Side-chain substitutions in a nanobody modelled against an Lrp/AsnC family regulator

The surface covered by the nanobody consisted mainly of one helix of the target, the loop that follows it and the start of a strand. Along this stretch, acidic glutamates lay among alanines, a leucine and a tyrosine. The target was an Lrp/AsnC family transcriptional regulator from Thalassovita, possibly a single domain of that protein. Nothing was measured in the laboratory: every structure was predicted, and every effect was judged from the predicted interface.

Target sequence: MTTCVFVQIRCKPGTTYEVAEEIALREIHSELFSTSGEFDLLMKLYIPGGEDVGKYINENVRNIAGIERTLTTLTFKAF

Starting nanobody: QVQLVESGGGLVQPGGSLRLSCAASGFKYFAPRMAWFRQAPGKEREGVSWLRVFFGITTYVDSVKDRFTISRHNANNTVYLQMNMLKPEDTAIYYCAAYKAKTYDGTNEADVYWGQGTQVTVSS

Predicted complex (target, then binder):
Amino acid sequence: MTTCVFVQIRCKPGTTYEVAEEIALREIHSELFSTSGEFDLLMKLYIPGGEDVGKYINENVRNIAGIERTLTTLTFKAF
Amino acid sequence: QVQLVESGGGLVQPGGSLRLSCAASGFKYFAPRMAWFRQAPGKEREGVSWLRVFFGITTYVDSVKDRFTISRHNANNTVYLQMNMLKPEDTAIYYCAAYKAKTYDGTNEADVYWGQGTQVTVSS
Repeated sequence: MTTCVFVQIRCKPGTTYEVAEEIALREIHSELFSTSGEFDLLMKLYIPGGEDVGKYINENVRNIAGIERTLTTLTFKAF
Repeated sequence: QVQLVESGGGLVQPGGSLRLSCAASGFKYFAPRMAWFRQAPGKEREGVSWLRVFFGITTYVDSVKDRFTISRHNANNTVYLQMNMLKPEDTAIYYCAAYKAKTYDGTNEADVYWGQGTQVTVSS
């Protein structure tokens, strides 16, 4: 059982590709995109059932060098 | 299981060309860092070329600059090393290397996977 979430990531200037590379090395995402606007990356990932989403993101994403801010969007139903 | 399979080695005359291939399988995602190494008889294995896939950045040791080109085919997760103007000192076993992270708890670096190697011999 897994929970699908989206995480928008704001990176320090000049670090976006370094952050994307680290995410790929950790193999934590199902999809990863660079984006325009306030955030630099959009990541889709599946969190193991029973995990605290906030804790999971802190332990697996926010400790990546170059990340300034994250915004997690929970999902409820896929159509 | 991650597997790297090199091919394309052989015997070539000085000034000739060869193209090495590294077919990668078993990755959940693309390996974001790929490299070629070589080991000549009686010498330590040395790095030759590196590719940072997301950046499209290629790096070369000085002795092969302007002669070797590392590249990647997006559709089949294959990395190439085009070797031109080959010299006898390029004779070595050439190895492909790829990185794959095994953990995301912040305590381990990416693991490095090696191929079996392919022999390149440059002589008359």

Residues were numbered sequentially along each chain, not by an antibody scheme. Each candidate was made from, and compared with, the best design so far, here called the template.

The first candidate changed the binder's tyrosine 104, a CDR3 residue with no stable target contact, to glycine. With this substitution, predicted binding was likely to be better, and the candidate became the template. Gly104 only grazed the target's Glu59. Elsewhere, the binder's Lys28 gained a backbone hydrogen bond to target Glu27 and its Arg33 came against target Leu25, while its Tyr29 stopped resting on that glutamate. Removing a bulky, unengaged ring may have let the loops settle differently.

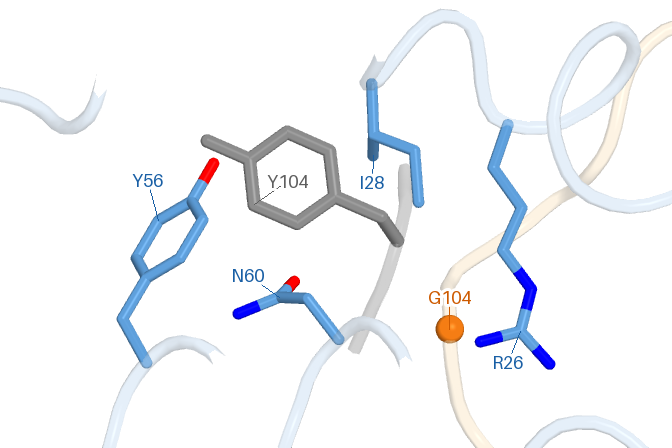
Tyrosine 104 to glycine near target Arg26, Ile28, Tyr56 and Asn60, with the old side chain gray, the new one orange and target residues blue. These views use one predicted model apiece and draw its polar contacts as dashes; the text follows the consensus of the predictions, so the two can differ.

Alanine 101 of CDR3 was then changed to glycine. It had lain against the target's Leu25 and Arg26, forming a main-chain hydrogen bond with the leucine. The variant's modelled affinity probably rose above the template's, and the substitution was kept. Gly101 preserved that bond, the binder's Thr103 gained a backbone hydrogen bond to target Glu22, and its Lys102 settled against target Arg26 despite their like charges. Losing the methyl group perhaps allowed the loop to fit the helix end more closely.

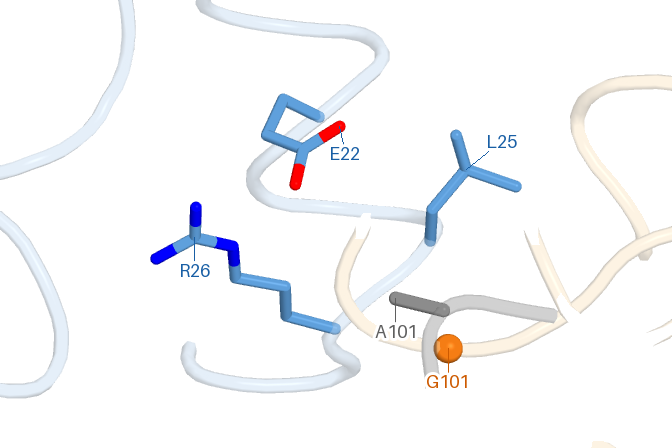
Alanine 101 to glycine, with target Glu22, Leu25 and Arg26.

In CDR1, arginine 33, which rested on the target's Glu21 and Leu25, was changed to methionine. It would seem that this left predicted affinity far lower. No reliable pose emerged. Methionine offers a long nonpolar chain but no charge, so a positive group beside the acidic helix probably mattered, even though the template showed no salt bridge there.

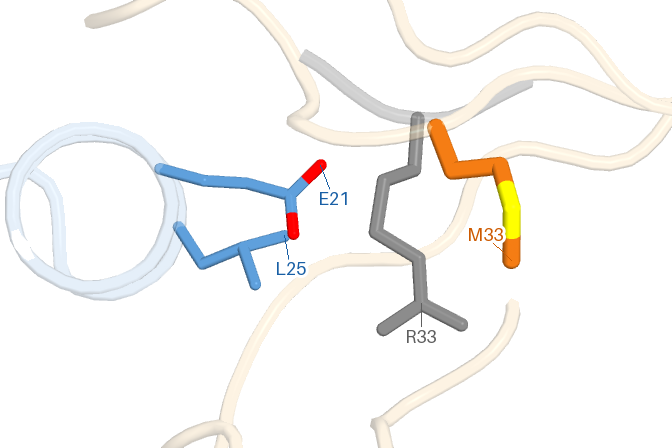
Arginine 33 to methionine, laid onto the template's pose, with target Glu21 and Leu25.

Another candidate changed both proline 32 and glycine 101 to tryptophan. The CDR1 proline had sat on the target's Ala24 and Leu25, and the glycine had bonded to that leucine's backbone. When this pair was tried, binding dropped steeply in the model, and the complex could not be placed with confidence. Two large rings may have crowded the helix end, although neither could be blamed individually.

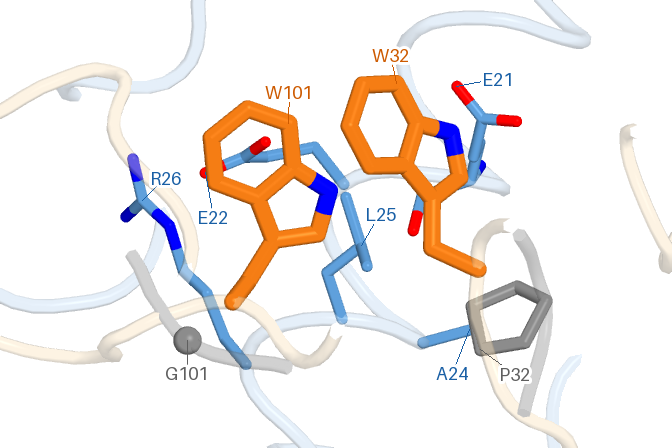
Proline 32 and glycine 101 to tryptophan, laid onto the template's pose, with target Glu21, Glu22, Ala24, Leu25 and Arg26.

Phenylalanine 55 of CDR2, which covered the target's Tyr17, Glu18 and Glu21, was changed to tyrosine. Following this substitution, the binder was predicted to bind more weakly. Tyr55 still met the first two residues and hydrogen-bonded to the backbone of Glu18, but no longer lay against Glu21. The new polar bond apparently did not repay the lost packing.

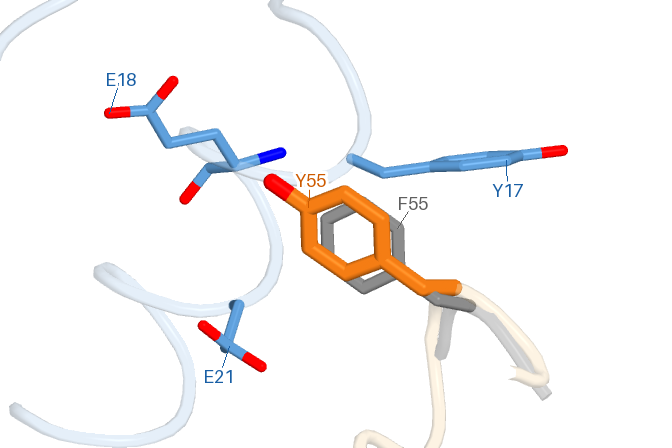
Phenylalanine 55 to tyrosine, with target Tyr17, Glu18 and Glu21.

Proline 32 to glutamate was combined with phenylalanine 55 to isoleucine, altering the binder's contacts with target Ala24 and Leu25 and with target Tyr17, Glu18 and Glu21, respectively. Modelling suggested that the binder lost much of its affinity, and it yielded no dependable pose. A carboxylate seems ill suited to a nonpolar patch flanked by glutamates, but the isoleucine's share in the loss remained unknown.

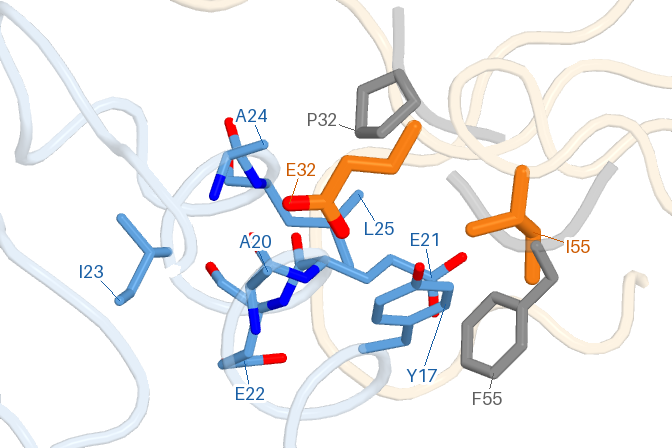
Proline 32 to glutamate and phenylalanine 55 to isoleucine, laid onto the template's pose, with the target helix from Tyr17 to Leu25.

In CDR3, threonine 103 was changed to proline and aspartate 105 to valine. The threonine had touched the target's Glu22 and hydrogen-bonded to it through both backbone and side chain, whereas the aspartate only brushed target Asn63. With these substitutions, predicted binding was likely to be poorer. Val105 remained peripheral, Pro103 held no lasting contact, and the binder's Lys102 left target Arg26. Proline lacks an amide hydrogen to donate, which could explain the loss, though its effect was not isolated.

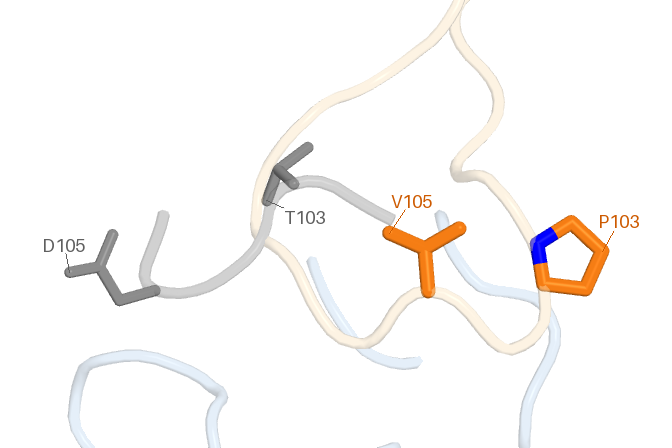
Threonine 103 to proline and aspartate 105 to valine, with the old binder laid onto the new pose and no target residue near enough to draw.

Arginine 52 of CDR2, which formed a salt bridge with the target's Glu21, was changed to lysine. This variant's modelled affinity probably sank below the template's. Lys52 made the same bridge, so the contacts did not explain the difference. Arginine's longer reach and broader hydrogen-bonding group may simply have suited the carboxylate better.

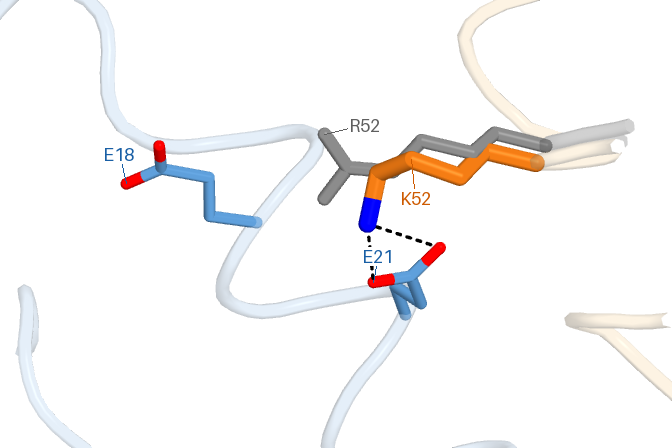
Arginine 52 to lysine, with target Glu18 and Glu21.

Lysine 100 of CDR3 lay along the target's Glu27 and formed a salt bridge with it; the next candidate changed it to phenylalanine. It would seem that this left predicted affinity much lower, and no trustworthy pose was found. An uncharged ring cannot pair with a carboxylate, suggesting that the bridge had helped to anchor CDR3.

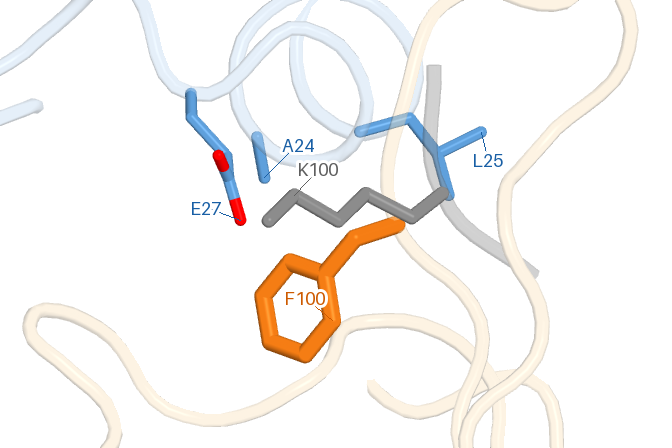
Lysine 100 to phenylalanine, with target Ala24, Leu25 and Glu27.

Tyrosine 29 was changed to phenylalanine together with phenylalanine 55 to leucine. The CDR1 tyrosine had rested on the target's His29 and Ser30 and hydrogen-bonded to their backbone, while Phe55 covered target Tyr17, Glu18 and Glu21. When these were tried, binding rose in the model, and both entered the template. Phe29 kept its packing without the hydrogen bonds, and Leu55 retained all three partners. Nonpolar fit appeared sufficient at both sites, but the contacts did not reveal which substitution brought the gain.

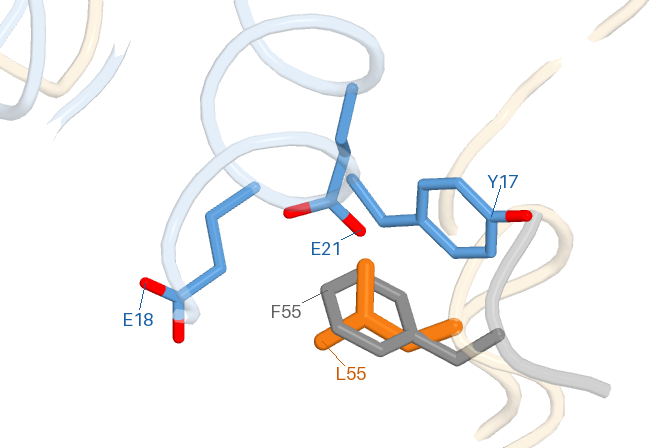
Phenylalanine 55 to leucine, with target Tyr17, Glu18 and Glu21.

A further candidate changed phenylalanine 54 to isoleucine and threonine 103 to valine. The CDR2 ring had lain over the target's Ala20, Glu21 and Ala24, and the threonine had made two kinds of hydrogen bond to target Glu22. Following these substitutions, the binder was predicted to bind more strongly, and it became the template. Ile54 sat on target Tyr17 and Ala20. Val103 lost the side-chain bond, kept the backbone one and gained contact with target Leu25, while the binder's Lys102 gave up a bond to the backbone of target Glu59. Better pairing of nonpolar surfaces was a plausible reason, at either position or both.

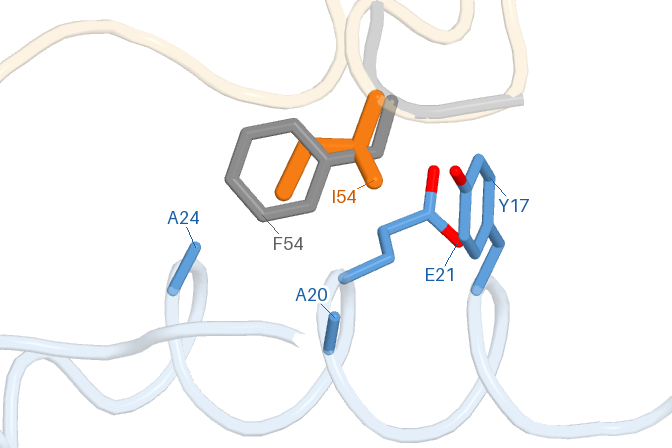
Phenylalanine 54 to isoleucine, with target Tyr17, Ala20, Glu21 and Ala24.

Proline 32, seated on target Ala24 and Leu25, was next changed to isoleucine, and lysine 100, bridged to target Glu27, to histidine. Modelling suggested that the binder lost a great deal of affinity. Ile32 kept the proline's partners, and His100 touched and hydrogen-bonded to Glu27 and Leu25, the latter at its backbone. However, that salt bridge disappeared, as did the bonds from the binder's Lys28 to target Glu27 and His29. The binder's Arg33 gained a bridge to target Glu21, evidently without compensating. Losing the lysine's charge, the proline's rigidity or both could have been responsible.

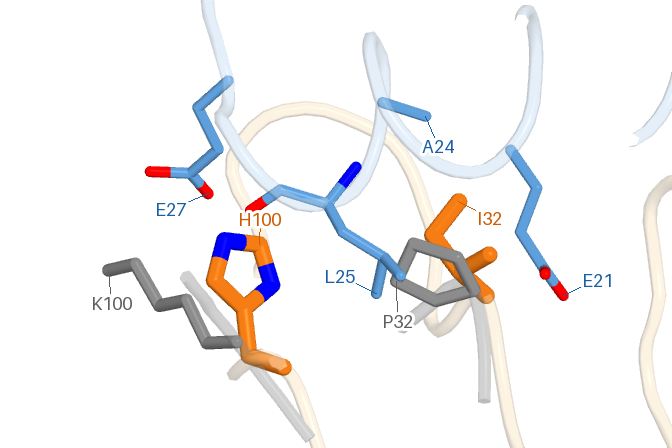
Proline 32 to isoleucine and lysine 100 to histidine, with target Glu21, Ala24, Leu25 and Glu27.

Tyrosine 99 of CDR3, which made only glancing contact with the target's Leu25, was changed to glycine. With this substitution, predicted binding was likely to be poorer. Gly99 was equally marginal, but the binder's Gly101 and Val103 lost their backbone bonds to the helix and its Lys102 left target Arg26, although its Arg33 bridged to target Glu21. The tyrosine had probably supported the shape of the loop.

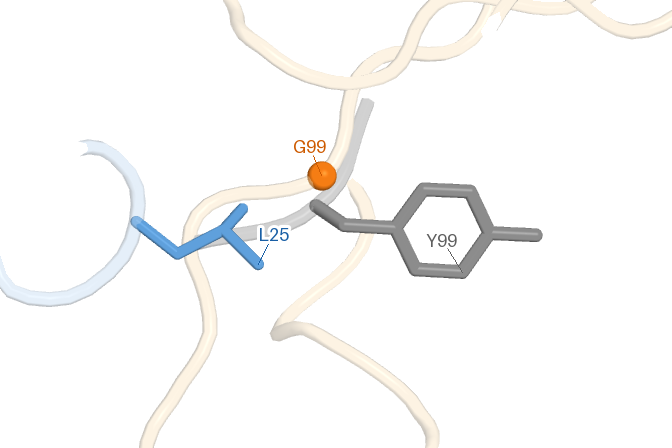
Tyrosine 99 to glycine, with target Leu25.

The binder's phenylalanine 27, a CDR1 residue that just reached the target's Glu27, was changed to asparagine. The variant's modelled affinity probably fell below the template's. Asn27 made no persistent contact and the pose shifted. The binder's Lys28 lost its hold on target Glu27 and His29, while new contacts formed at target Glu21 and Leu25. The ring may have served to position its neighbour.

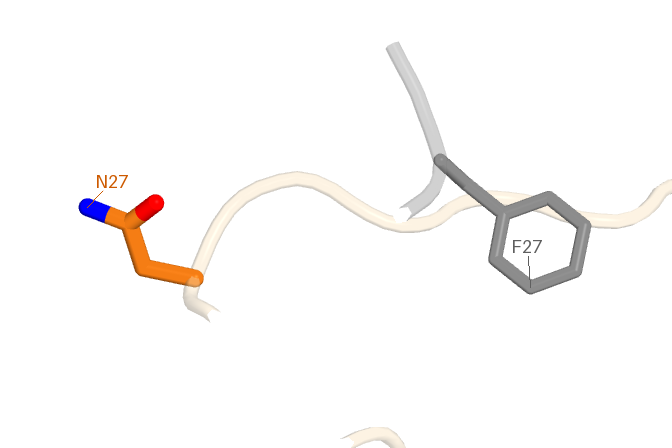
Phenylalanine 27 to asparagine, with the old binder laid onto the new pose and no target residue near enough to draw.

Proline 32 was also changed on its own, to histidine, at its site on the target's Ala24 and Leu25. It would seem that this left predicted affinity far lower. His32 scarcely reached Leu25, the binder shifted, and its Lys28 came away from target Glu27 and His29. Together with the other replacements, this suggested that proline's compact, rigid ring both fitted the patch and held CDR1 in shape.

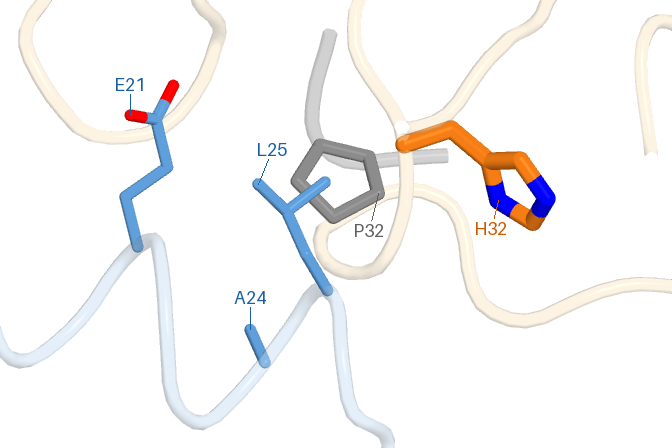
Proline 32 to histidine, with target Glu21, Ala24 and Leu25.

The binder's phenylalanine 27, on the fringe of target Glu27, was then changed to glutamate. When this was tried, binding dropped in the model. The new side chain found no stable partner, and the binder's Lys28 again lost its contacts, despite gains at target Glu21 and Leu25. Since neutral asparagine had behaved similarly, loss of the ring was a likelier cause than charge repulsion alone.

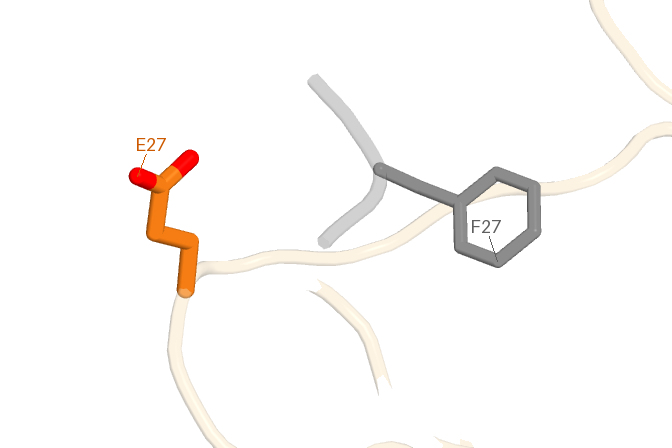
Phenylalanine 27 to glutamate, with the old binder laid onto the new pose and no target residue near enough to draw.

Arginine 33 to glutamate was paired with glycine 101 to tyrosine. The arginine had rested on the target's Glu21 and Leu25, and the glycine had bonded to the leucine's backbone. Following these substitutions, the binder was predicted to bind much more weakly, and its pose was unresolved. Reversed charge beside Glu21 and added bulk at the helix end were both plausible, inseparable causes.

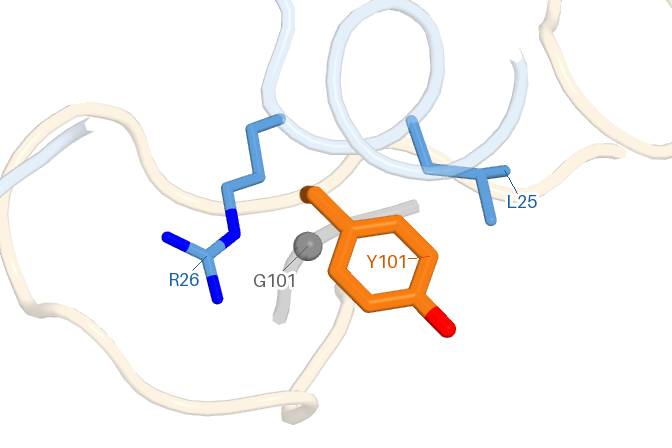
Glycine 101 to tyrosine, with target Leu25 and Arg26.

Lysine 100 to tyrosine was combined with valine 103 to lysine. The lysine had been bridged to target Glu27, while the valine touched target Leu25 and bonded through its backbone to target Glu22. Modelling suggested that the binder lost affinity heavily. Tyr100 lay against Glu27 with a hydrogen bond in place of the salt bridge, and Lys103 made no lasting contact. A neutral bond again seemed a poor replacement for the charge pair, though the loss at position 103 may also have contributed.

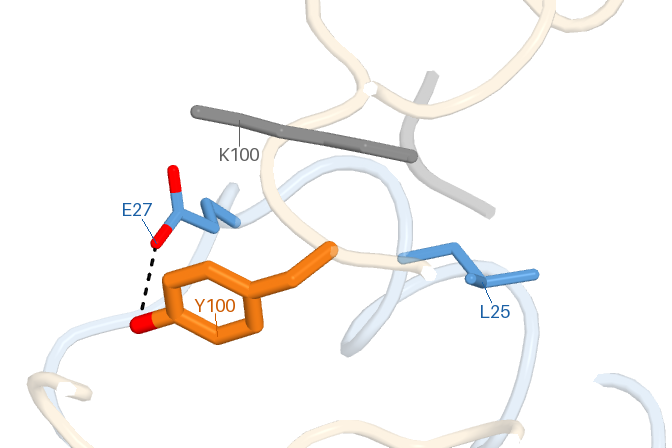
Lysine 100 to tyrosine, with target Leu25 and Glu27.

The best design overall was therefore the template completed by Ile54 and Val103, which also carried Phe29, Leu55, Gly101 and Gly104. It was predicted to bind far better than the starting nanobody, with a confidently modelled interface.

Final nanobody: QVQLVESGGGLVQPGGSLRLSCAASGFKFFAPRMAWFRQAPGKEREGVSWLRVILGITTYVDSVKDRFTISRHNANNTVYLQMNMLKPEDTAIYYCAAYKGKVGDGTNEADVYWGQGTQVTVSS

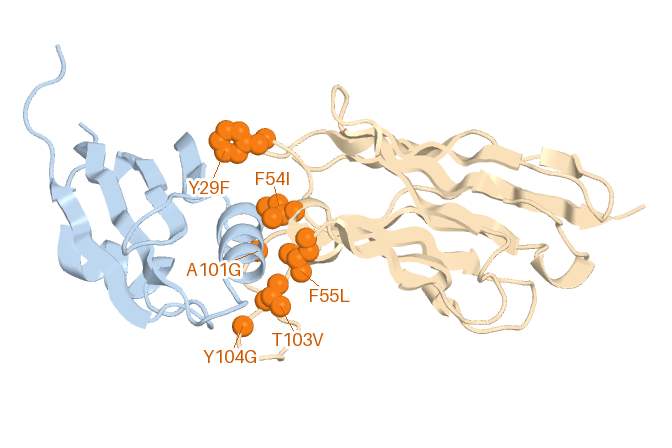
The whole final complex, with the target pale blue, the binder pale orange and the side chains that differ from the start as orange spheres.

Against this target, the predictions favoured positive side chains facing the glutamates: the binder's Arg33 and Arg52 at target Glu21, and its Lys100 at target Glu27. They favoured nonpolar residues between those anchors, with Pro32 on target Ala24 and Leu25, Ile54 and Leu55 around target Tyr17, and Phe29 on target His29 and Ser30, although the last three were only introduced in paired substitutions. In CDR3 they preferred glycine at 101 and 104 and accepted valine at 103, preserving backbone bonds to target Leu25 and Glu22. The binder's Phe27 and Tyr99 appeared worth retaining as loop supports despite their slight contact. The predictions argued against removing the positive charges, replacing Pro32, placing bulk at position 101, or giving up packing or a salt bridge for an extra hydrogen bond.